Antibody substitutions against a ribbon-helix-helix protein

A surface that mixes acidic, basic and hydrophobic side chains poses an awkward problem, because a binder must cover the greasy parts without leaving nearby polar groups buried and unpaired. Here that surface belonged to a ribbon-helix-helix domain-containing protein from Pseudomonadota, and the binder was an antibody Fv. All structures and binding effects below were predicted by a model, not measured in a laboratory.

Target sequence: MTFVKRSLSLKGHRTSLALEPDFWAELDRIAAERSLSLAALIGMIDAERAPDQPLSSAARVFVLRALKAVPEQG

Starting Fv: VH: QVQLVQSGAEVKKPGASVKVSCKASGYGLYYASFHWVRQAPGQGLEWMGRIFMLEGNTKYAPRLQDRVTMTRDTSTSTVYMELSSLRSEDTAVYYCARLTIGEDAYWGQGTTVTVSS VL: DVVMTQSPLSLPVTLGQPASISCKSSQSLEDDEGKQFLNWFQQRPGQSPRRLIYEGSKRASGVPDRFSGSGSGTDFTLKISRVEAEDVGVYYCMQMFFFLHTFGQGTRLEIK

Backbone model:
Amino acid sequence: MTFVKRSLSLKGHRTSLALEPDFWAELDRIAAERSLSLAALIGMIDAERAPDQPLSSAARVFVLRALKAVPEQG
Amino acid sequence: QVQLVQSGAEVKKPGASVKVSCKASGYGLYYASFHWVRQAPGQGLEWMGRIFMLEGNTKYAPRLQDRVTMTRDTSTSTVYMELSSLRSEDTAVYYCARLTIGEDAYWGQGTTVTVSS
Amino acid sequence: DVVMTQSPLSLPVTLGQPASISCKSSQSLEDDEGKQFLNWFQQRPGQSPRRLIYEGSKRASGVPDRFSGSGSGTDFTLKISRVEAEDVGVYYCMQMFFFLHTFGQGTRLEIK
Repeated sequence: MTFVKRSLSLKGHRTSLALEPDFWAELDRIAAERSLSLAALIGMIDAERAPDQPLSSAARVFVLRALKAVPEQG
Repeated sequence: QVQLVQSGAEVKKPGASVKVSCKASGYGLYYASFHWVRQAPGQGLEWMGRIFMLEGNTKYAPRLQDRVTMTRDTSTSTVYMELSSLRSEDTAVYYCARLTIGEDAYWGQGTTVTVSS
Repeated sequence: DVVMTQSPLSLPVTLGQPASISCKSSQSLEDDEGKQFLNWFQQRPGQSPRRLIYEGSKRASGVPDRFSGSGSGTDFTLKISRVEAEDVGVYYCMQMFFFLHTFGQGTRLEIK
């Protein structure tokens, strides 16, 4: 399992976040559809997560919830 | 094929409210961000705010924050913009738009709102 | 708010000649990976706007290649290599980097 590290400016500070490529792909797609930069989307996830939840966990859970909320085609 | 179809023209008196609807169809609506943009006669485009279809989260332009409300109905794929305490300067064409960071941009046909005494 | 300033506001052009429109942002529109959150829209008379350029320089599908966007950070330019009669309208830049999106004032392009 390969992690990809990306640097983001959150709340005026640079933060590094490492996620698996498939999670980055989904986050990029969701951000684009929502008219957000990746940093803006991650910032929203950061602001809404529990105080003791790691940001990487919050990001993966966000992707999971977004995928589960998509209506099934067919 | 994404389409945005807006409700019809409205004539209102100062102090009233107006609610404009925008029914979206096509693929990918669930993740979409919907924007409201208005254009007074002979004037430029003014961004009013946006709403996410899935969560219903909103962000409004500060000049309008006290008077604008955006809502959505996921079951009908419809977004709404309500502007209260109308003034003559609110006379404009109101557009809904589905805008991505990428190339995709879809606009409704516009809804003329006229505010006159 | 991020202020988007277009120049010129009125642009009379002879058919077949080039046109250039400037858009300046009060704050950088570049993200950590170099992506530019600047869009160009065209509004023909009596029509809804349509996107011409996204990410500062990328042409949207169906947009003629005589349209090009360039620039980065705070300074952006839309160019039309040879103006045609169908290009009459108003051109807007729009930033989508910050939550509070903003448009430029618009540039009215007319055939003289």

Residues were numbered sequentially along each chain, not by an antibody scheme. Each step was compared with the parent, the best design up to that point.

The first step, heavy alanine 32 to tyrosine in CDR-H1, was computed to be unfavorable. Neither the start nor this variant could be placed reliably on the target, so contacts could not explain the loss. Alanine stayed.

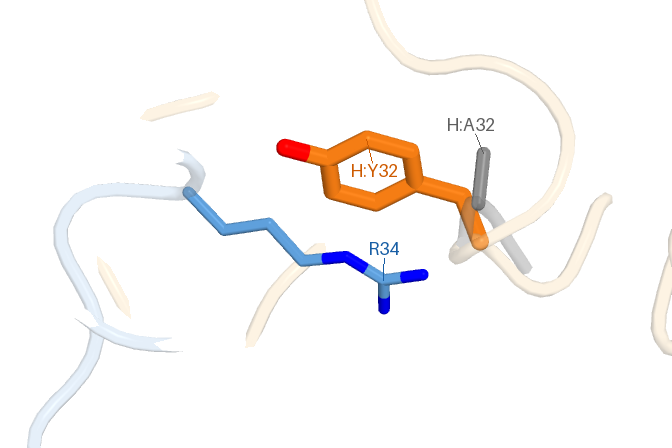
Heavy alanine 32 to tyrosine near target Arg34, with the old binder laid onto the new pose, the old side chain gray, the new one orange and the target residue blue. In every panel, a dashed line is a polar contact in that particular model; only those that persist from model to model count as bonds in the text.

Changing heavy tyrosine 27 to asparagine together with heavy serine 33 to alanine gave a large predicted gain, and this variant became the parent. The Fv now took a well-defined position. In CDR-H1, heavy Ala33 lay against target Arg34 and formed a main-chain hydrogen bond with the backbone of target Glu33, while heavy Asn27 had no consistent contact. A methyl group may have suited that close approach better than a hydroxyl, but neither substitution was tested alone.

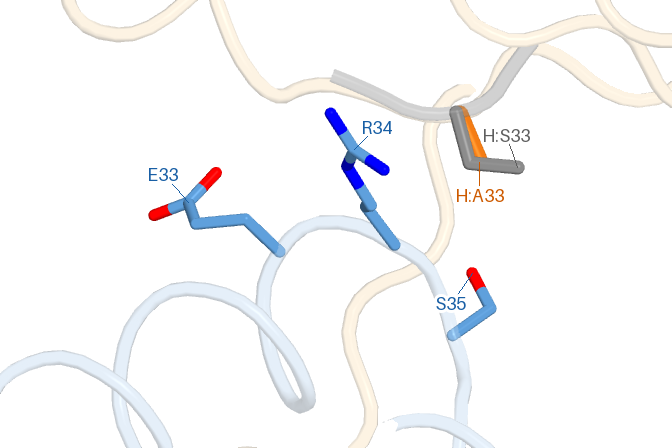
Heavy serine 33 to alanine, with target Glu33, Arg34 and Ser35.

Heavy histidine 35 to valine, paired with light aspartate 32 to serine, brought a large predicted loss and was dropped. In the parent, heavy His35 hydrogen-bonded to target Ser35. Light Asp32, in CDR-L1, rested on the target's strand at Leu8 and Ser9, hydrogen-bonded to that serine's side chain and backbone, and formed a salt bridge with target Arg14. The variant had no dependable binding position, and either substitution could have been responsible.

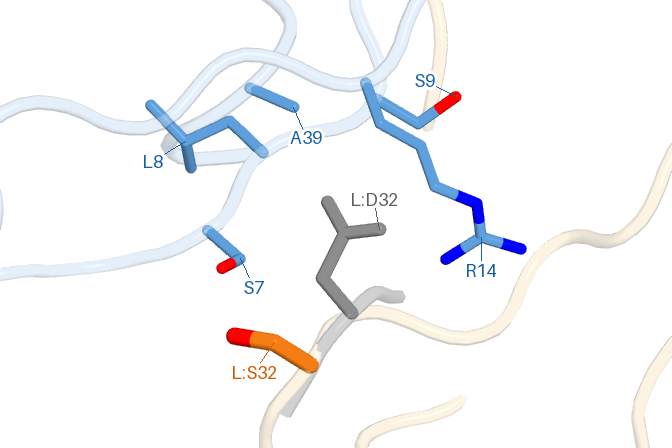
Light aspartate 32 to serine, with target Ser7, Leu8, Ser9 and Arg14.

Heavy tyrosine 31 to leucine was computed to be favorable and was carried forward. The CDR-H1 tyrosine had touched target Arg29, Ile30, Glu33, Ala66 and Val70, and hydrogen-bonded to the Ala66 backbone. Leucine kept the nonpolar contacts with target Ala66 and Val70, and its backbone gained a hydrogen bond to target Arg34. Neighboring heavy Tyr30 lost contact with target Ala69 and Val70. The smaller side chain perhaps let the loop sit better despite covering less of the target.

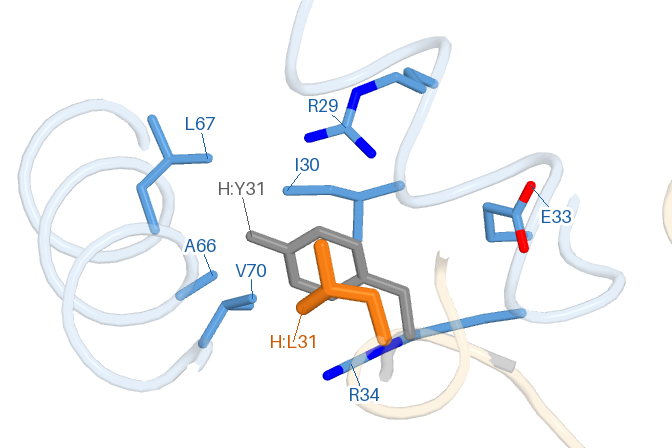
Heavy tyrosine 31 to leucine, with target Arg29, Glu33, Arg34, Ala66 and Val70.

In CDR-H3, heavy isoleucine 101 to threonine produced a predicted gain and joined the parent. Both residues sat against target Ala32, Ser35 and Leu36 and made the same backbone hydrogen bond to target Ala32, so the contacts left the gain unexplained. Threonine, also beta-branched but smaller and more polar, may have better suited a partly polar spot.

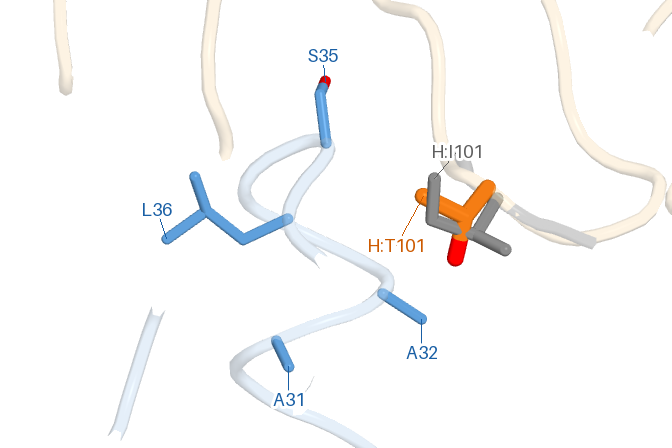
Heavy isoleucine 101 to threonine, with target Ala32, Ser35 and Leu36.

Light phenylalanine 99 to glutamate, in CDR-L3, was computed to be neutral and was not adopted. The ring had covered target Leu36, Ala40 and Met44. Glutamate still reached the leucine and methionine, presumably through its methylene groups, which suggested that this patch did not require an aromatic partner.

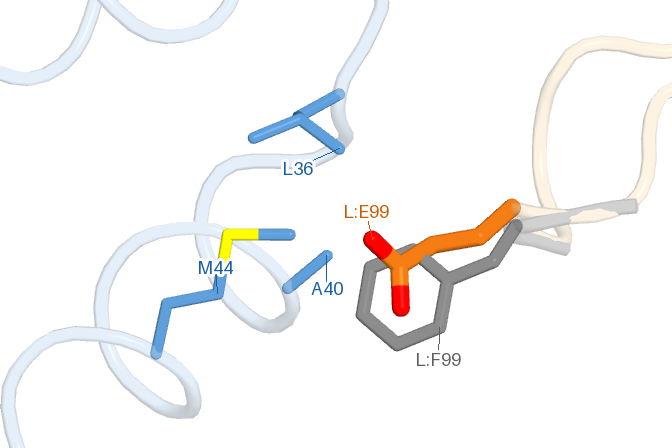
Light phenylalanine 99 to glutamate, with target Leu36, Ala40 and Met44.

In the same loop, light methionine 96 to glutamate was computed to be strongly unfavorable. Methionine had nestled against target Ser35, whereas glutamate hydrogen-bonded to it. Other hydrogen bonds appeared, to target Glu48, Ser37 and the Ser35 backbone, but heavy His35 and Leu99 lost theirs to target Ser35, as did heavy Ala33 to target Glu33. The carboxylate probably competed for the serine and disrupted a more valuable network. Methionine was retained.

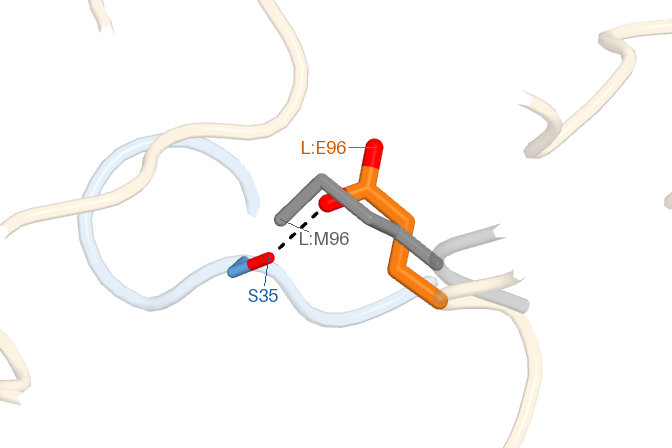
Light methionine 96 to glutamate, with target Ser35.

The next step combined light aspartate 32 to serine with light glutamate 33 to aspartate, for a predicted loss, and neither was kept. Light Asp33 preserved the salt bridge to target Arg6. Light Ser32 made only a hydrogen bond to the backbone of target Ser7, giving up the contacts with target Leu8, Ser9 and Arg14. That exchange was the likelier cause, though it was not isolated.

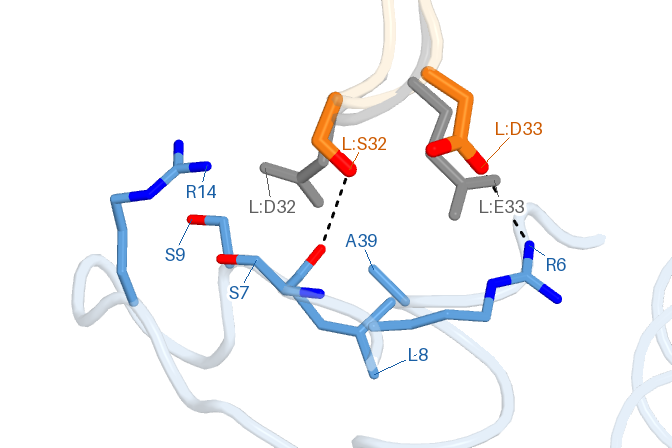
Light aspartate 32 to serine and light glutamate 33 to aspartate, with target Arg6, Ser7, Leu8, Ser9 and Arg14.

Heavy tyrosine 30 to threonine left predicted binding about the same, so the parent stood. Tyrosine had leaned on target Pro71. Threonine met target Ala69 and Val70 instead, and heavy Leu31 picked up target Ile30, apparently an even trade of nonpolar contacts.

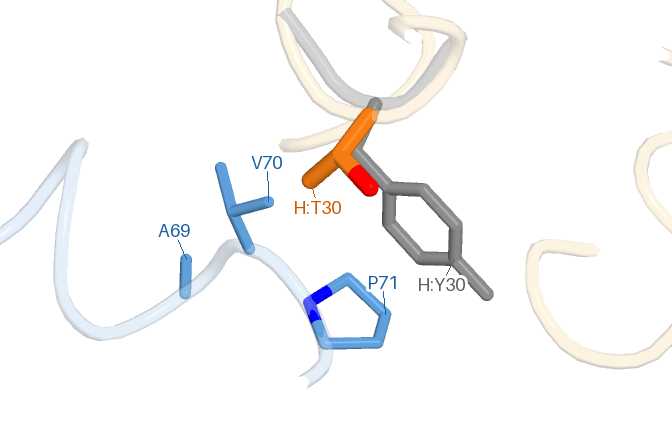
Heavy tyrosine 30 to threonine, with target Ala69, Val70 and Pro71.

Heavy leucine 31 to glutamine gave neither a predicted gain nor a loss, and leucine remained. Glutamine gave up the packing against target Ala66 and Val70 but hydrogen-bonded to target Arg34 and the Ala66 backbone. Polar contacts from a similarly sized residue seemed able to replace hydrophobic ones here.

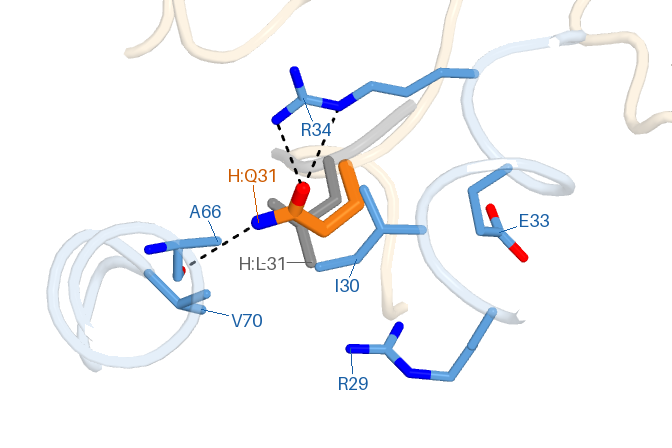
Heavy leucine 31 to glutamine, with target Arg34, Ala66 and Val70.

With heavy asparagine 27 to leucine, computed binding was essentially unchanged, and the parent was kept. Neither residue engaged the target steadily, although light Phe99 lost contact with target Met44. Asparagine itself therefore appeared dispensable, though removing the original tyrosine could still have mattered.

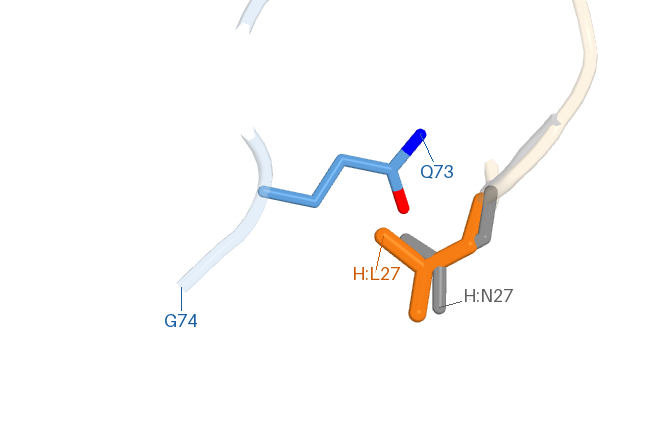
Heavy asparagine 27 to leucine, with target Gln73 and Gly74.

Heavy alanine 32 to aspartate caused a large predicted loss and was discarded. Alanine had only grazed target Glu33. Aspartate put a negative charge beside that glutamate, whose salt bridge with heavy Arg98 disappeared. Repulsion probably contributed, and the earlier loss with tyrosine suggested that the position disfavored bulk as well.

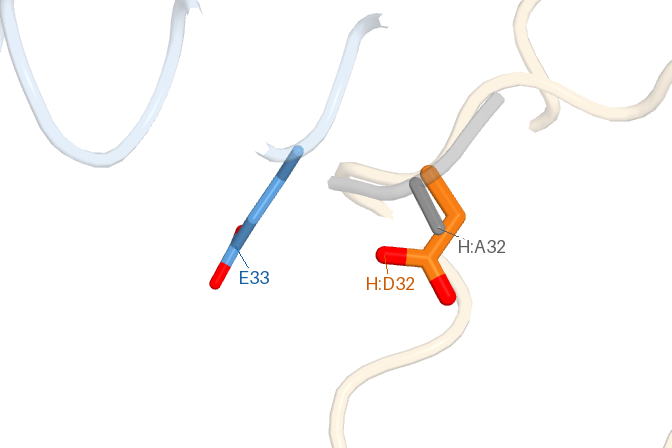
Heavy alanine 32 to aspartate, with target Glu33.

In CDR-H2, heavy phenylalanine 52 to arginine was computed to be highly unfavorable. The ring had lain against target Arg34 and Met44. Arginine touched target Arg34 and Leu36 and hydrogen-bonded to the Arg34 backbone, but it brought like charges together. Elsewhere, heavy Leu31 lost its hold on target Arg34 and Ala66, light Phe99 left target Met44, and heavy Asp104 approached the likewise acidic target Glu33. These costs seemingly outweighed new contacts from heavy Thr100 and Thr101, and phenylalanine stayed.

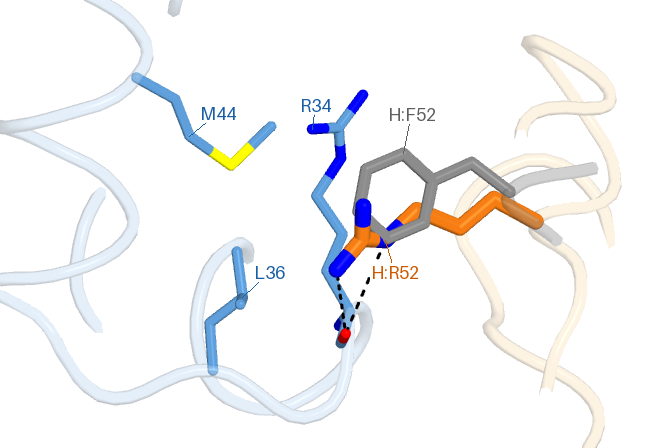
Heavy phenylalanine 52 to arginine, with target Arg34, Leu36 and Met44.

Heavy leucine 31 to arginine plus light phenylalanine 97 to valine yielded a predicted loss, and both were set aside. The arginine left target Ala66 and Val70 and formed a salt bridge with target Glu33, but it sat near the positive target Arg29, and heavy Arg98 lost its own bridge to that glutamate. Valine only brushed target Ser37, where the ring had packed. Charge competition, poorer packing or both may have been at fault.

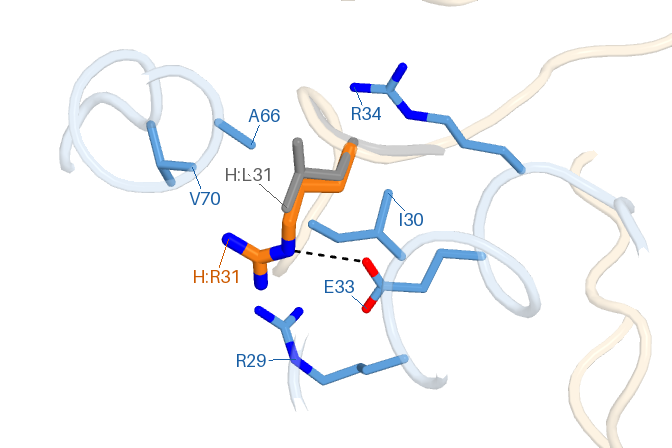
Heavy leucine 31 to arginine, with target Arg29, Glu33, Arg34, Ala66 and Val70.

Light aspartate 32 to histidine was computed to be unfavorable and was not kept. Histidine still touched target Leu8 but lost the hydrogen bonds to target Ser9 and the salt bridge with target Arg14. Made alone, this substitution gave the clearest evidence that a carboxylate suited this position.

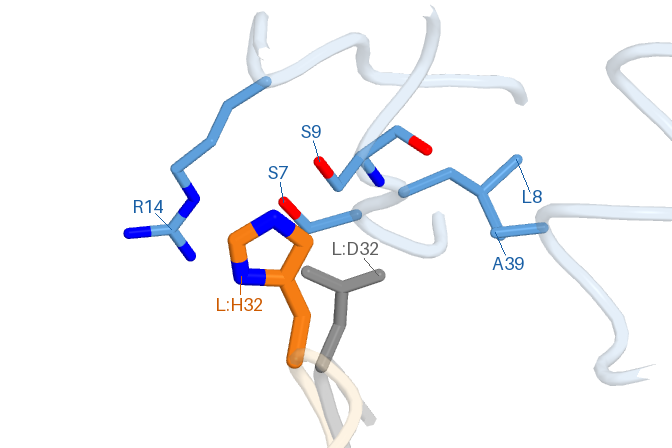
Light aspartate 32 to histidine, with target Leu8, Ser9 and Arg14.

The best design overall carried heavy Asn27, Leu31, Ala33 and Thr101, with the light chain unchanged. It had a confidently modelled interface and a large predicted gain over the start.

Final Fv: VH: QVQLVQSGAEVKKPGASVKVSCKASGNGLYLAAFHWVRQAPGQGLEWMGRIFMLEGNTKYAPRLQDRVTMTRDTSTSTVYMELSSLRSEDTAVYYCARLTTGEDAYWGQGTTVTVSS VL: DVVMTQSPLSLPVTLGQPASISCKSSQSLEDDEGKQFLNWFQQRPGQSPRRLIYEGSKRASGVPDRFSGSGSGTDFTLKISRVEAEDVGVYYCMQMFFFLHTFGQGTRLEIK

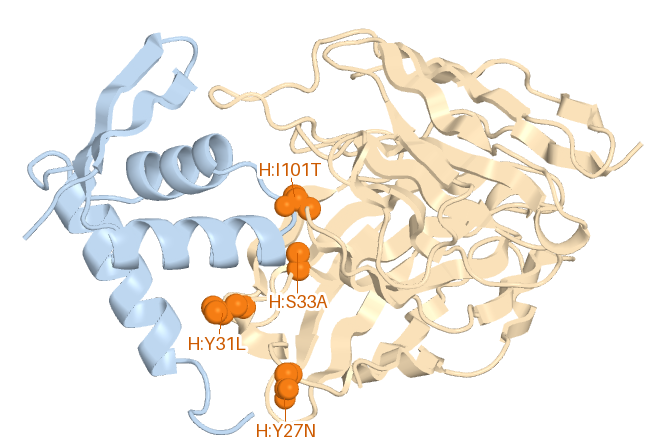
The whole final complex, with the target pale blue, the binder pale orange and the side chains that differ from the start as orange spheres.

Overall, the predictions favored a binder centered on target residues Ala32 to Ser37. Heavy Leu31, Ala33, Leu99 and Thr101 held that stretch through backbone hydrogen bonds, heavy His35 and light Met96 met target Ser35, and light Phe37 and Phe97 covered target Ser37. Charges were paired, heavy Arg98 with target Glu33, heavy Glu55 with target Arg34, and light Asp32 and Glu33 with target Arg14 and Arg6 respectively.

The favored side chains were small and neutral at heavy 32 and 33, medium-sized and uncharged at heavy 31, threonine over isoleucine at heavy 101, nonpolar at heavy 52 and light 96, and aspartate at light 32. Heavy 27, heavy 30 and light 99 tolerated change. The predictions argued against placing an acid beside target Glu33 or a base beside target Arg34, and against adding polar contacts that displaced the existing network around target Ser35.